# Nanobody changes at the interface with Longispora LexA

The target is the repressor LexA from Longispora.

Target sequence: MIELLTDTRREVLATIAGYTRSHGYPPSLREVAASTGLSTTTTDYHLRRLANGGYVRRDYGRSRSLVLTDLGSAVAL

Starting nanobody, numbered sequentially: QVQLQESGGGLVQAGGSLRLSCAASGSVFSIGDMGWYRQAPGKEREFVATIDIEGSTAYADSVKGRFTISRDNAKNTVYLQMNSLKPEDTAVYYCAVNLIDGPGSGFNPDYWGQGTQVTVSS

The predicted pose of the binder on its target:
């Protein structure tokens, strides 16, 4: 069963996937926020929800640490 | 800590409508996602609808086009407008929330209400 993803969260996942594919490294929080038209606070909220849902992982101590899980990659296609 | 109180359930004929409400109290500034789930007798609880703090929504396929979730952030209340009701919609409907910073997910929300019965007769 597909996780309970709002359109906004689907867009966040797609942004991470597309940025990483284009650049060879993940986007920063600010770059995700800019791409989706969200504030950084709101973007962080969605990333926390996505992490709790098992779609992404991140290391808050490191820049550019957003990694899609297998589940997140499958949904972002 | 958040408390959730559902209301608006009842008995309705097939094709009818009901509007469920769920008022949150307590640490309401911590609330992120709000949603509705349901459980029919002998079945597992299933997702119905969710709405985030910006008003973006997601629905189960079985209710899409018939049910509408909305929220009033000033009242810390989430609603479920249920139209074109079918006997298959008969269930206990639960309100649920995820905290902005909490560990909950769409499969395992942080807080649950006690549920309200919806019965749709043919």
């Amino acid at each position: 069963m597909i996780e309970l993803l709002t359109d906004t969260r689907r867009e966040v996942l797609a942004t991470i996937a597309g940025y990483t594919r284009s650049h060879g490294y993940p986007p920063s929080l600010r770059e995700v926020a800019a791409s989706t038209g969200l504030s950084t606070t709101t973007t962080d909220y969605h990333l926390r929800r996505l992490a709790n849902g098992g779609y992404v992982r991140r290391d808050y101590g490191r820049s550019r640490s957003l990694v899609l899980t297998d589940l997140g990659s499958a949904v972002a296609l | 800590q958040v408390q959730l109180q559902e209301s608006g359930g009842g008995l309705v004929q097939a094709g009818g409508s009901l509007r469920l409400s769920c008022a949150a109290s307590g640490s309401v500034f911590s609330i992120g996602d709000m949603g509705w789930y349901r459980q029919a007798p002998g079945k597992e609880r299933e997702f119905v609808a969710t709405i985030d703090i910006e008003g973006s929504t997601a629905y189960a396929d079985s209710v899409k086009g018939r049910f509408t979730i909305s929220r009033d952030n000033a009242k810390n209340t989430v609603y479920l407008q249920m139209n074109s009701l079918k006997p298959e919609d008969t269930a206990v409907y639960y309100c649920a929330v995820n905290l902005i910073d909490g560990p909950g997910s769409g499969f395992n929300p942080d807080y649950w209400g006690q549920g309200t019965q919806v019965t749709v007769s043919s």

All structures and effects described here are computational predictions, not measurements.

## The loops around target Y45 and R49

The first mutant changes the nanobody by D33->E, L99->G and I100->M. D33 forms a salt bridge with target R9 and a hydrogen bond with Y45, the L99 and I100 backbones bond to target R49, and I100 lies against Y45. The mutant is predicted to bind far more weakly than the start, with no reliable binding pose. Glutamate keeps the charge but may overreach.

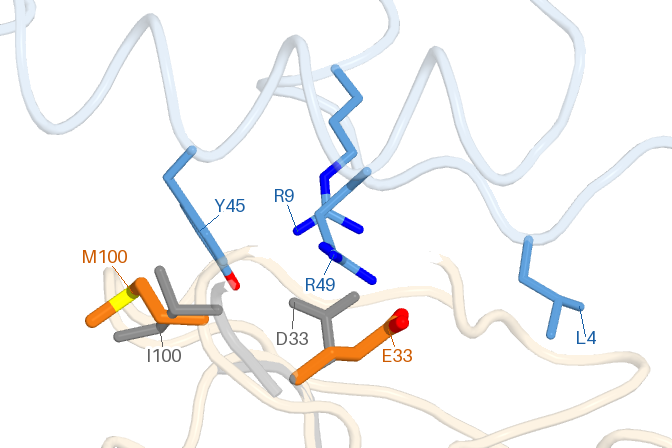
D33->E and I100->M overlaid on the earlier pose near target R9, Y45 and R49, with old side chains gray, new ones orange and target residues blue. Throughout, dashed lines are the polar contacts of just the one model drawn; the discussion ignores those that don't recur across predictions.

Next come G32->F, D33->S and E54->I. G32 grazes target Y45, while E54 rests on target T42 and hydrogen-bonds to H46. This is a much poorer predicted binder, and its placement is uncertain. Losing both carboxylates plausibly costs polar contacts.

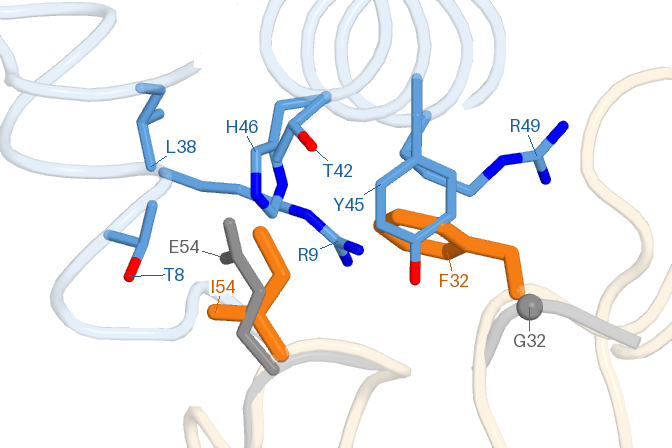
E54->I and G32->F overlaid on the earlier pose near target T42, Y45 and H46.

I53->L, T57->M and S105->L alter a residue lying against target Y45, one skimming target T6 and D7, and one skimming target N52 and G53. Predicted binding is far weaker, without a dependable pose. The modest original contacts do not explain why.

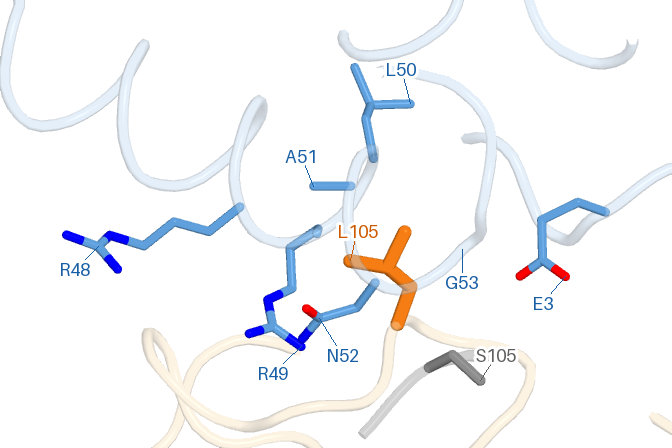
S105->L overlaid on the earlier pose near target N52 and G53.

D33->S and E54->R remove the carboxylates facing target R9 and H46, and G102->F replaces a glycine whose backbone bonds to target R49 and N52. The mutant is predicted to bind much more weakly and finds no clear pose. A more positive binder may suit this arginine-rich surface poorly.

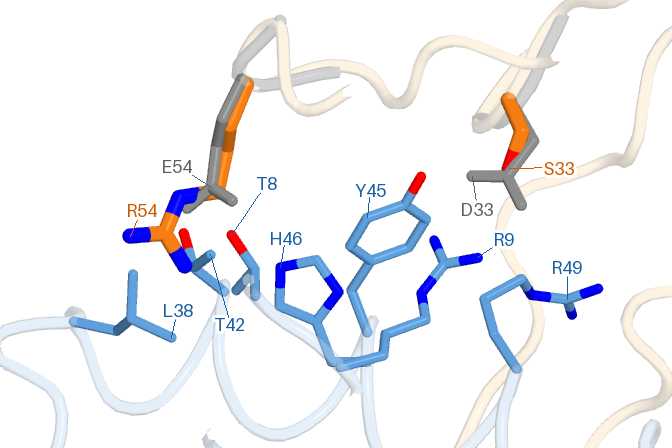
D33->S and E54->R overlaid on the earlier pose near target R9, T42 and H46.

Another mutant carries G32->A, D52->S and N98->S. D52 hydrogen-bonds to target T6 and contacts Y45 and H46; G32 and N98 only brush target Y45 and R49, respectively. It is a far poorer predicted binder, with unresolved contacts. Serine may be too small to replace D52.

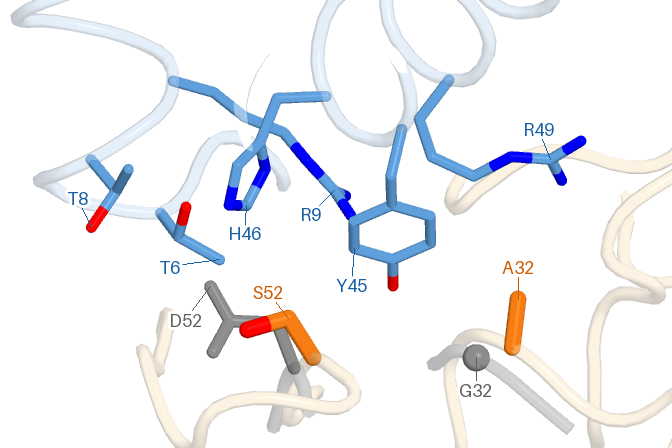
D52->S and G32->A near target T6, Y45 and H46.

E54->D shortens the side chain reaching target T42 and H46. Alongside it, G102->S and P103->G change the CDR3 turn, where G102 bonds to target R49 and N52 and P103 grazes N52. Predicted binding is much weaker, and no pose is trustworthy. The turn may need glycine's backbone freedom at 102.

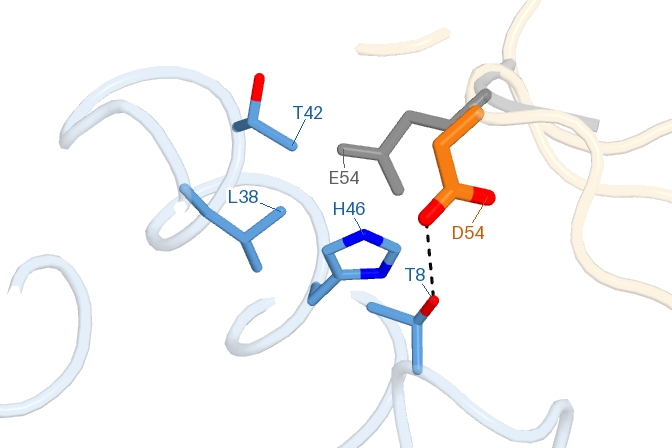
E54->D near target T42 and H46.

D33->L, T50->S and L99->M affect the partner of target R9 and Y45, a light contact with target L4 and T6, and a residue backbone-bonded to target R49. The result is a far poorer predicted binder that cannot be placed reliably. Leucine can form neither of D33's polar interactions, a likely cost.

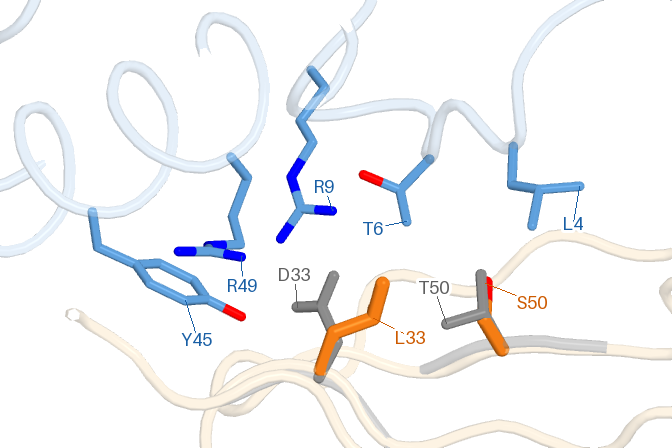
D33->L and T50->S overlaid on the earlier pose near target L4, T6 and R9.

D33->N, I100->P and G102->S revisit the residues bonding to target R9, Y45, R49 and N52. This mutant is predicted to bind far more weakly, with no settled pose. Asparagine lacks the charge for a salt bridge, and proline restricts the backbone; either could contribute.

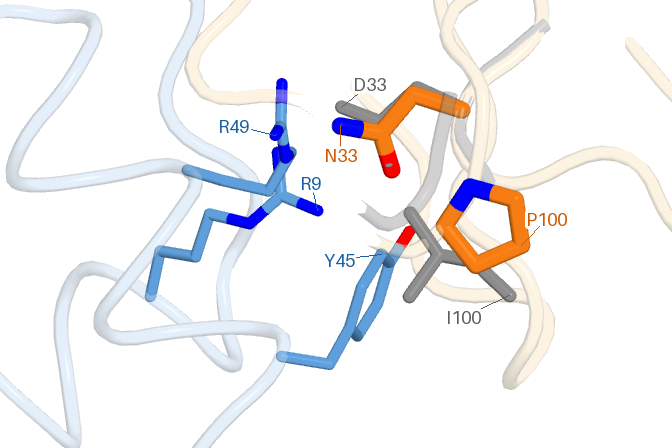
D33->N and I100->P overlaid on the earlier pose near target R9, Y45 and R49.

## Contacts along the target's N-terminal segment

S56->P, D101->Q and G106->F replace a hydrogen-bond partner of target T8, a salt-bridge partner of target R48 and a glycine backbone-bonded to target E3. Binding is predicted to be much weaker, and the pose is uncertain. Proline cannot donate a hydrogen bond to T8, one possible cause.

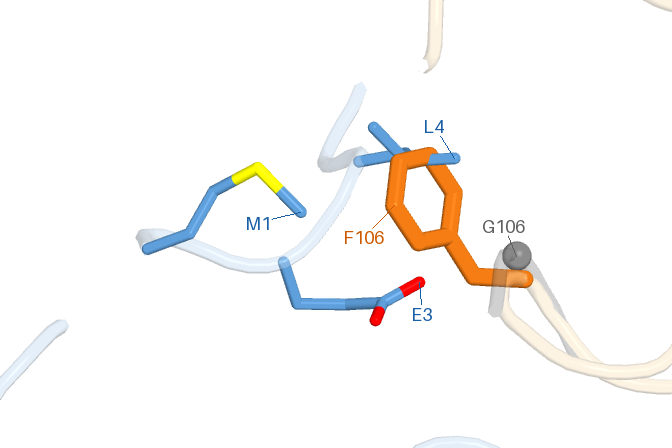
G106->F overlaid on the earlier pose near target M1, E3 and L4.

S56->E, I100->L and G106->D change the residues that bond to target T8, R49 and E3, respectively, with I100 also contacting target Y45. This mutant is predicted to bind more tightly and becomes the best design so far, so all three changes carry forward.

E56 lies along target T6 and T8, hydrogen-bonding to T8 and to the backbone of D7 and T8. These residues begin a helix, where exposed backbone NH groups typically welcome a carboxylate. That may outweigh the like charges now paired at E56 with target D7 and at D106 with target E3, though no change is tested alone. L100 still contacts target Y45, but the backbone bonds at 100 and 106 disappear, as do D52's contacts with target T6 and H46.

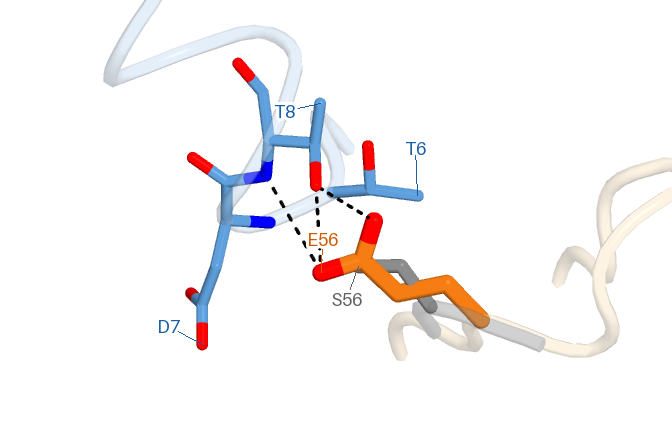
S56->E near target T6, D7 and T8.

G102->S, D106->N and F107->Y alter the glycine bonded to the target helix, the aspartate near target E3 and the ring resting on target M1 and E3. The mutant is a far poorer predicted binder than the best design so far, with no reliable pose. Any relief of repulsion at 106 may be outweighed by losing G102.

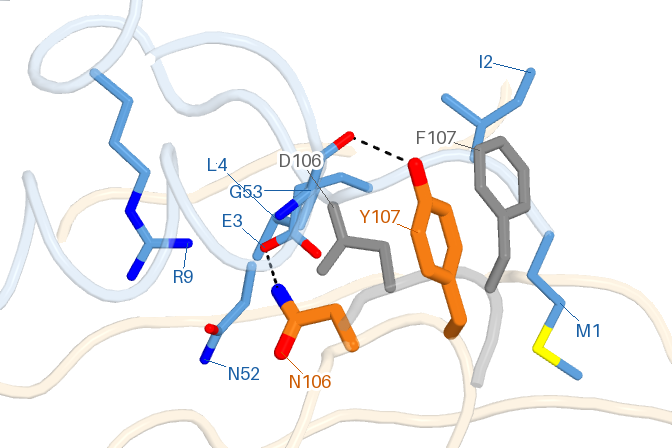
F107->Y and D106->N near target M1 and E3.

In the mutant with E54->N, A58->Y and D106->W, the outgoing E54 only grazes target T42 and H46, A58 sits against target L4 and T6, and D106 neighbors target E3. Predicted binding is far weaker, and placement is unclear. The large rings may crowd the target's N-terminal segment.

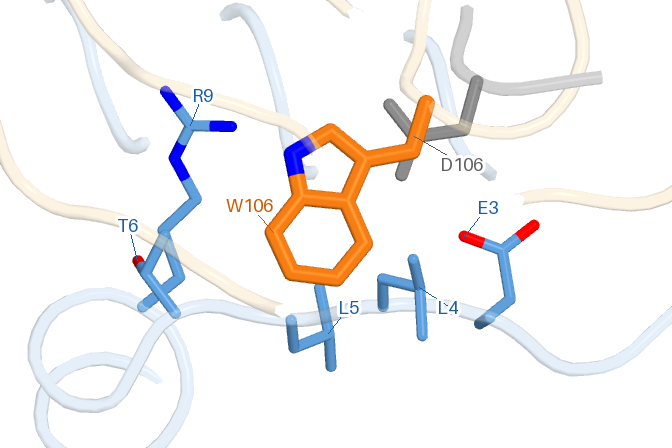
D106->W overlaid on the earlier pose near target E3 and L4.

D52->S, E56->T and S105->T change contacts with target Y45, T6 through T8, and N52, respectively. This is a much poorer predicted binder, lacking a dependable pose. Threonine probably cannot reproduce glutamate's reach to the target backbone.

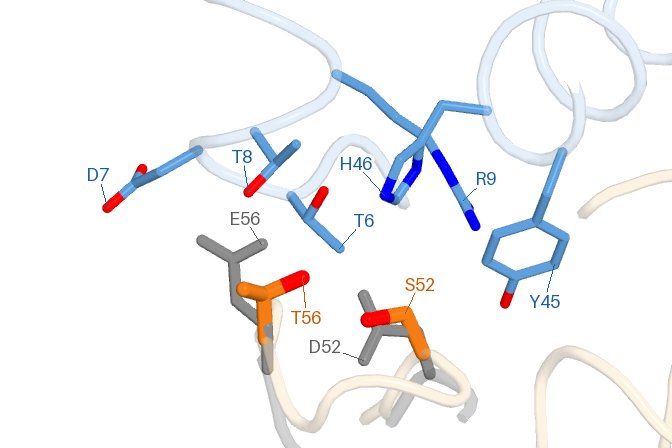
E56->T and D52->S near target T6, D7, T8 and Y45.

## The helix face and its flanks

D33->W, N98->A and L100->W surround target Y45 and R49. D33 bonds to target R9 and Y45 and now also contacts R49, N98 brushes R49, and L100 rests on Y45. The mutant is predicted to bind far more weakly, with no clear pose. The tryptophans may not fit, and the salt bridge cannot survive.

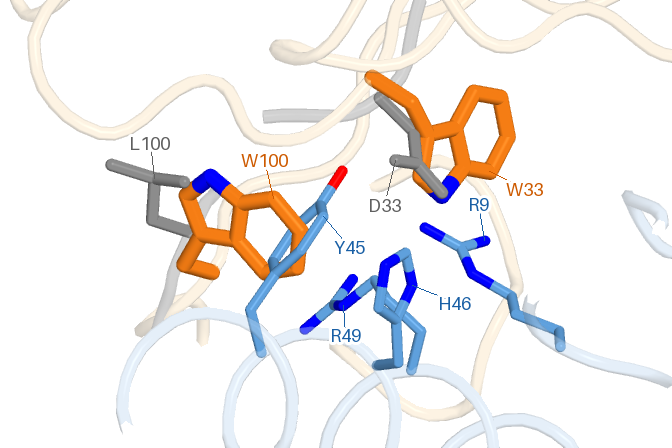
L100->W and D33->W overlaid on the earlier pose near target R9, Y45 and R49.

I53->Y, E54->P and E56->Y rework CDR2, where these residues contact target Y45, skim T42 and H46, and bond to D7 and T8, respectively. Predicted binding is much weaker, and the contacts are unresolved. Losing the E56 carboxylate and stiffening the loop are both plausible causes.

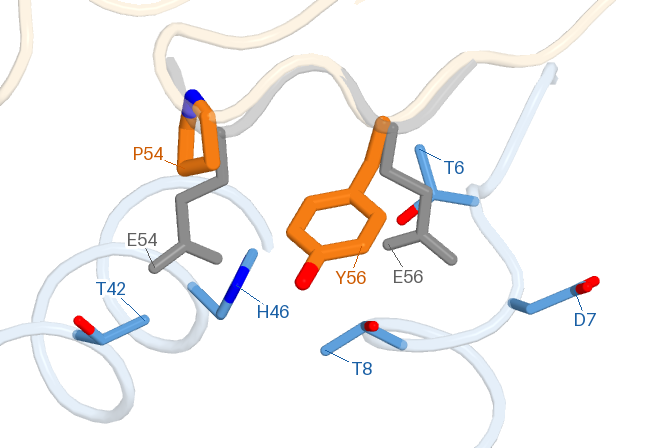
E56->Y and E54->P overlaid on the earlier pose near target D7, T8, T42 and H46.

T50->K, L99->F and P103->G replace a residue grazing target L4, one backbone-bonded to target R49 and one grazing target N52. This mutant is a far poorer predicted binder. K50 contacts target L4 and bonds to its backbone, but brings positive charge close to target R9. F99 and G103 keep the earlier contacts, while A58 leaves target T6 and S105 leaves target N52. Repulsion and looser packing may outweigh the added bond.

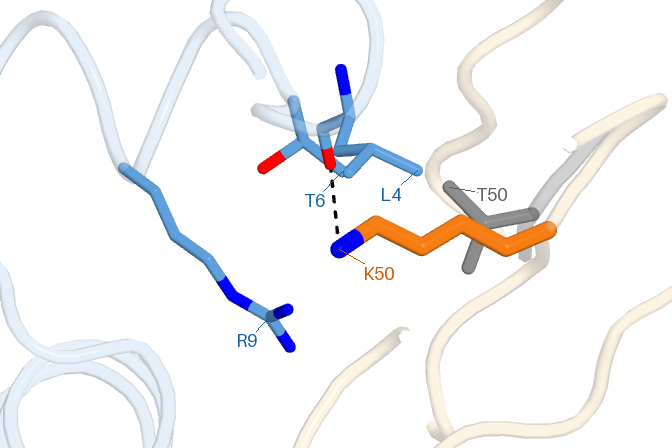
T50->K near target L4, T6 and R9.

E54->N, P103->T and F107->R change light contacts with target T42, H46 and N52, and the ring lying on target M1 and E3. The mutant is predicted to bind more tightly, and all three changes are kept.

R107 contacts target E3, forms a salt bridge with it and hydrogen-bonds to the M1 backbone. N54 and T103 remain marginal, so this charge pairing is the likeliest explanation, although it is not isolated. D33 gains a salt bridge with target R49, and binder F47 gains contacts with target I2 and E3. The backbone bonds from L99 and G102 to target R49 are lost, along with D101's salt bridge to target R48.

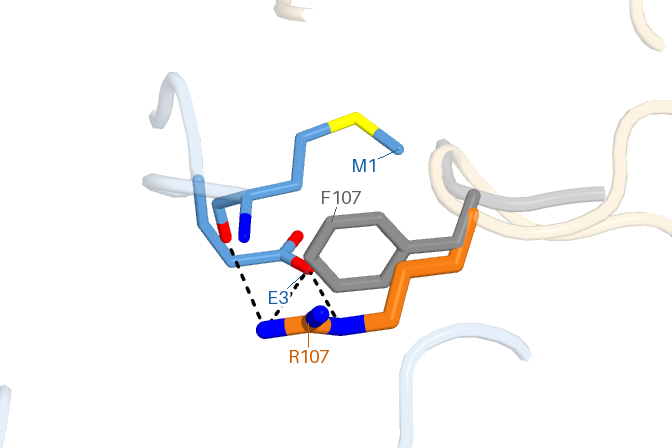
F107->R near target M1 and E3.

## The resulting interface

The best design overall carries E54->N, S56->E, I100->L, P103->T, G106->D and F107->R. It is predicted to bind far more tightly than the start, with moderate confidence in the modelled interface.

Final sequence: QVQLQESGGGLVQAGGSLRLSCAASGSVFSIGDMGWYRQAPGKEREFVATIDINGETAYADSVKGRFTISRDNAKNTVYLQMNSLKPEDTAVYYCAVNLLDGTGSDRNPDYWGQGTQVTVSS

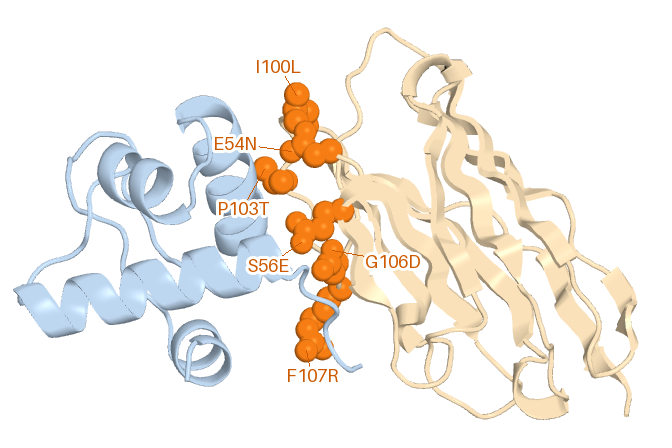
The final complex, with the target pale blue, the binder pale orange and changed side chains as orange spheres.

The predictions favor a binder that complements the target's charges: aspartate at 33 for target R9, R49 and Y45, glutamate at 56 for the helix start at D7 and T8, and arginine at 107 for E3 and the M1 backbone. Binder D52 and aliphatic side chains at 53 and 100 surround target Y45. Y37, F47 and a small A58 cover the target's N-terminal segment, while glycines at 102 and 104 offer their backbones to the helix end around target R49 and N52.

The predictions disfavor replacing D33 or G102, placing large rings at 56, 58, 100 or 106, and adding positive charge near target R9. Because every mutant combines several changes, these preferences remain inferences about individual positions.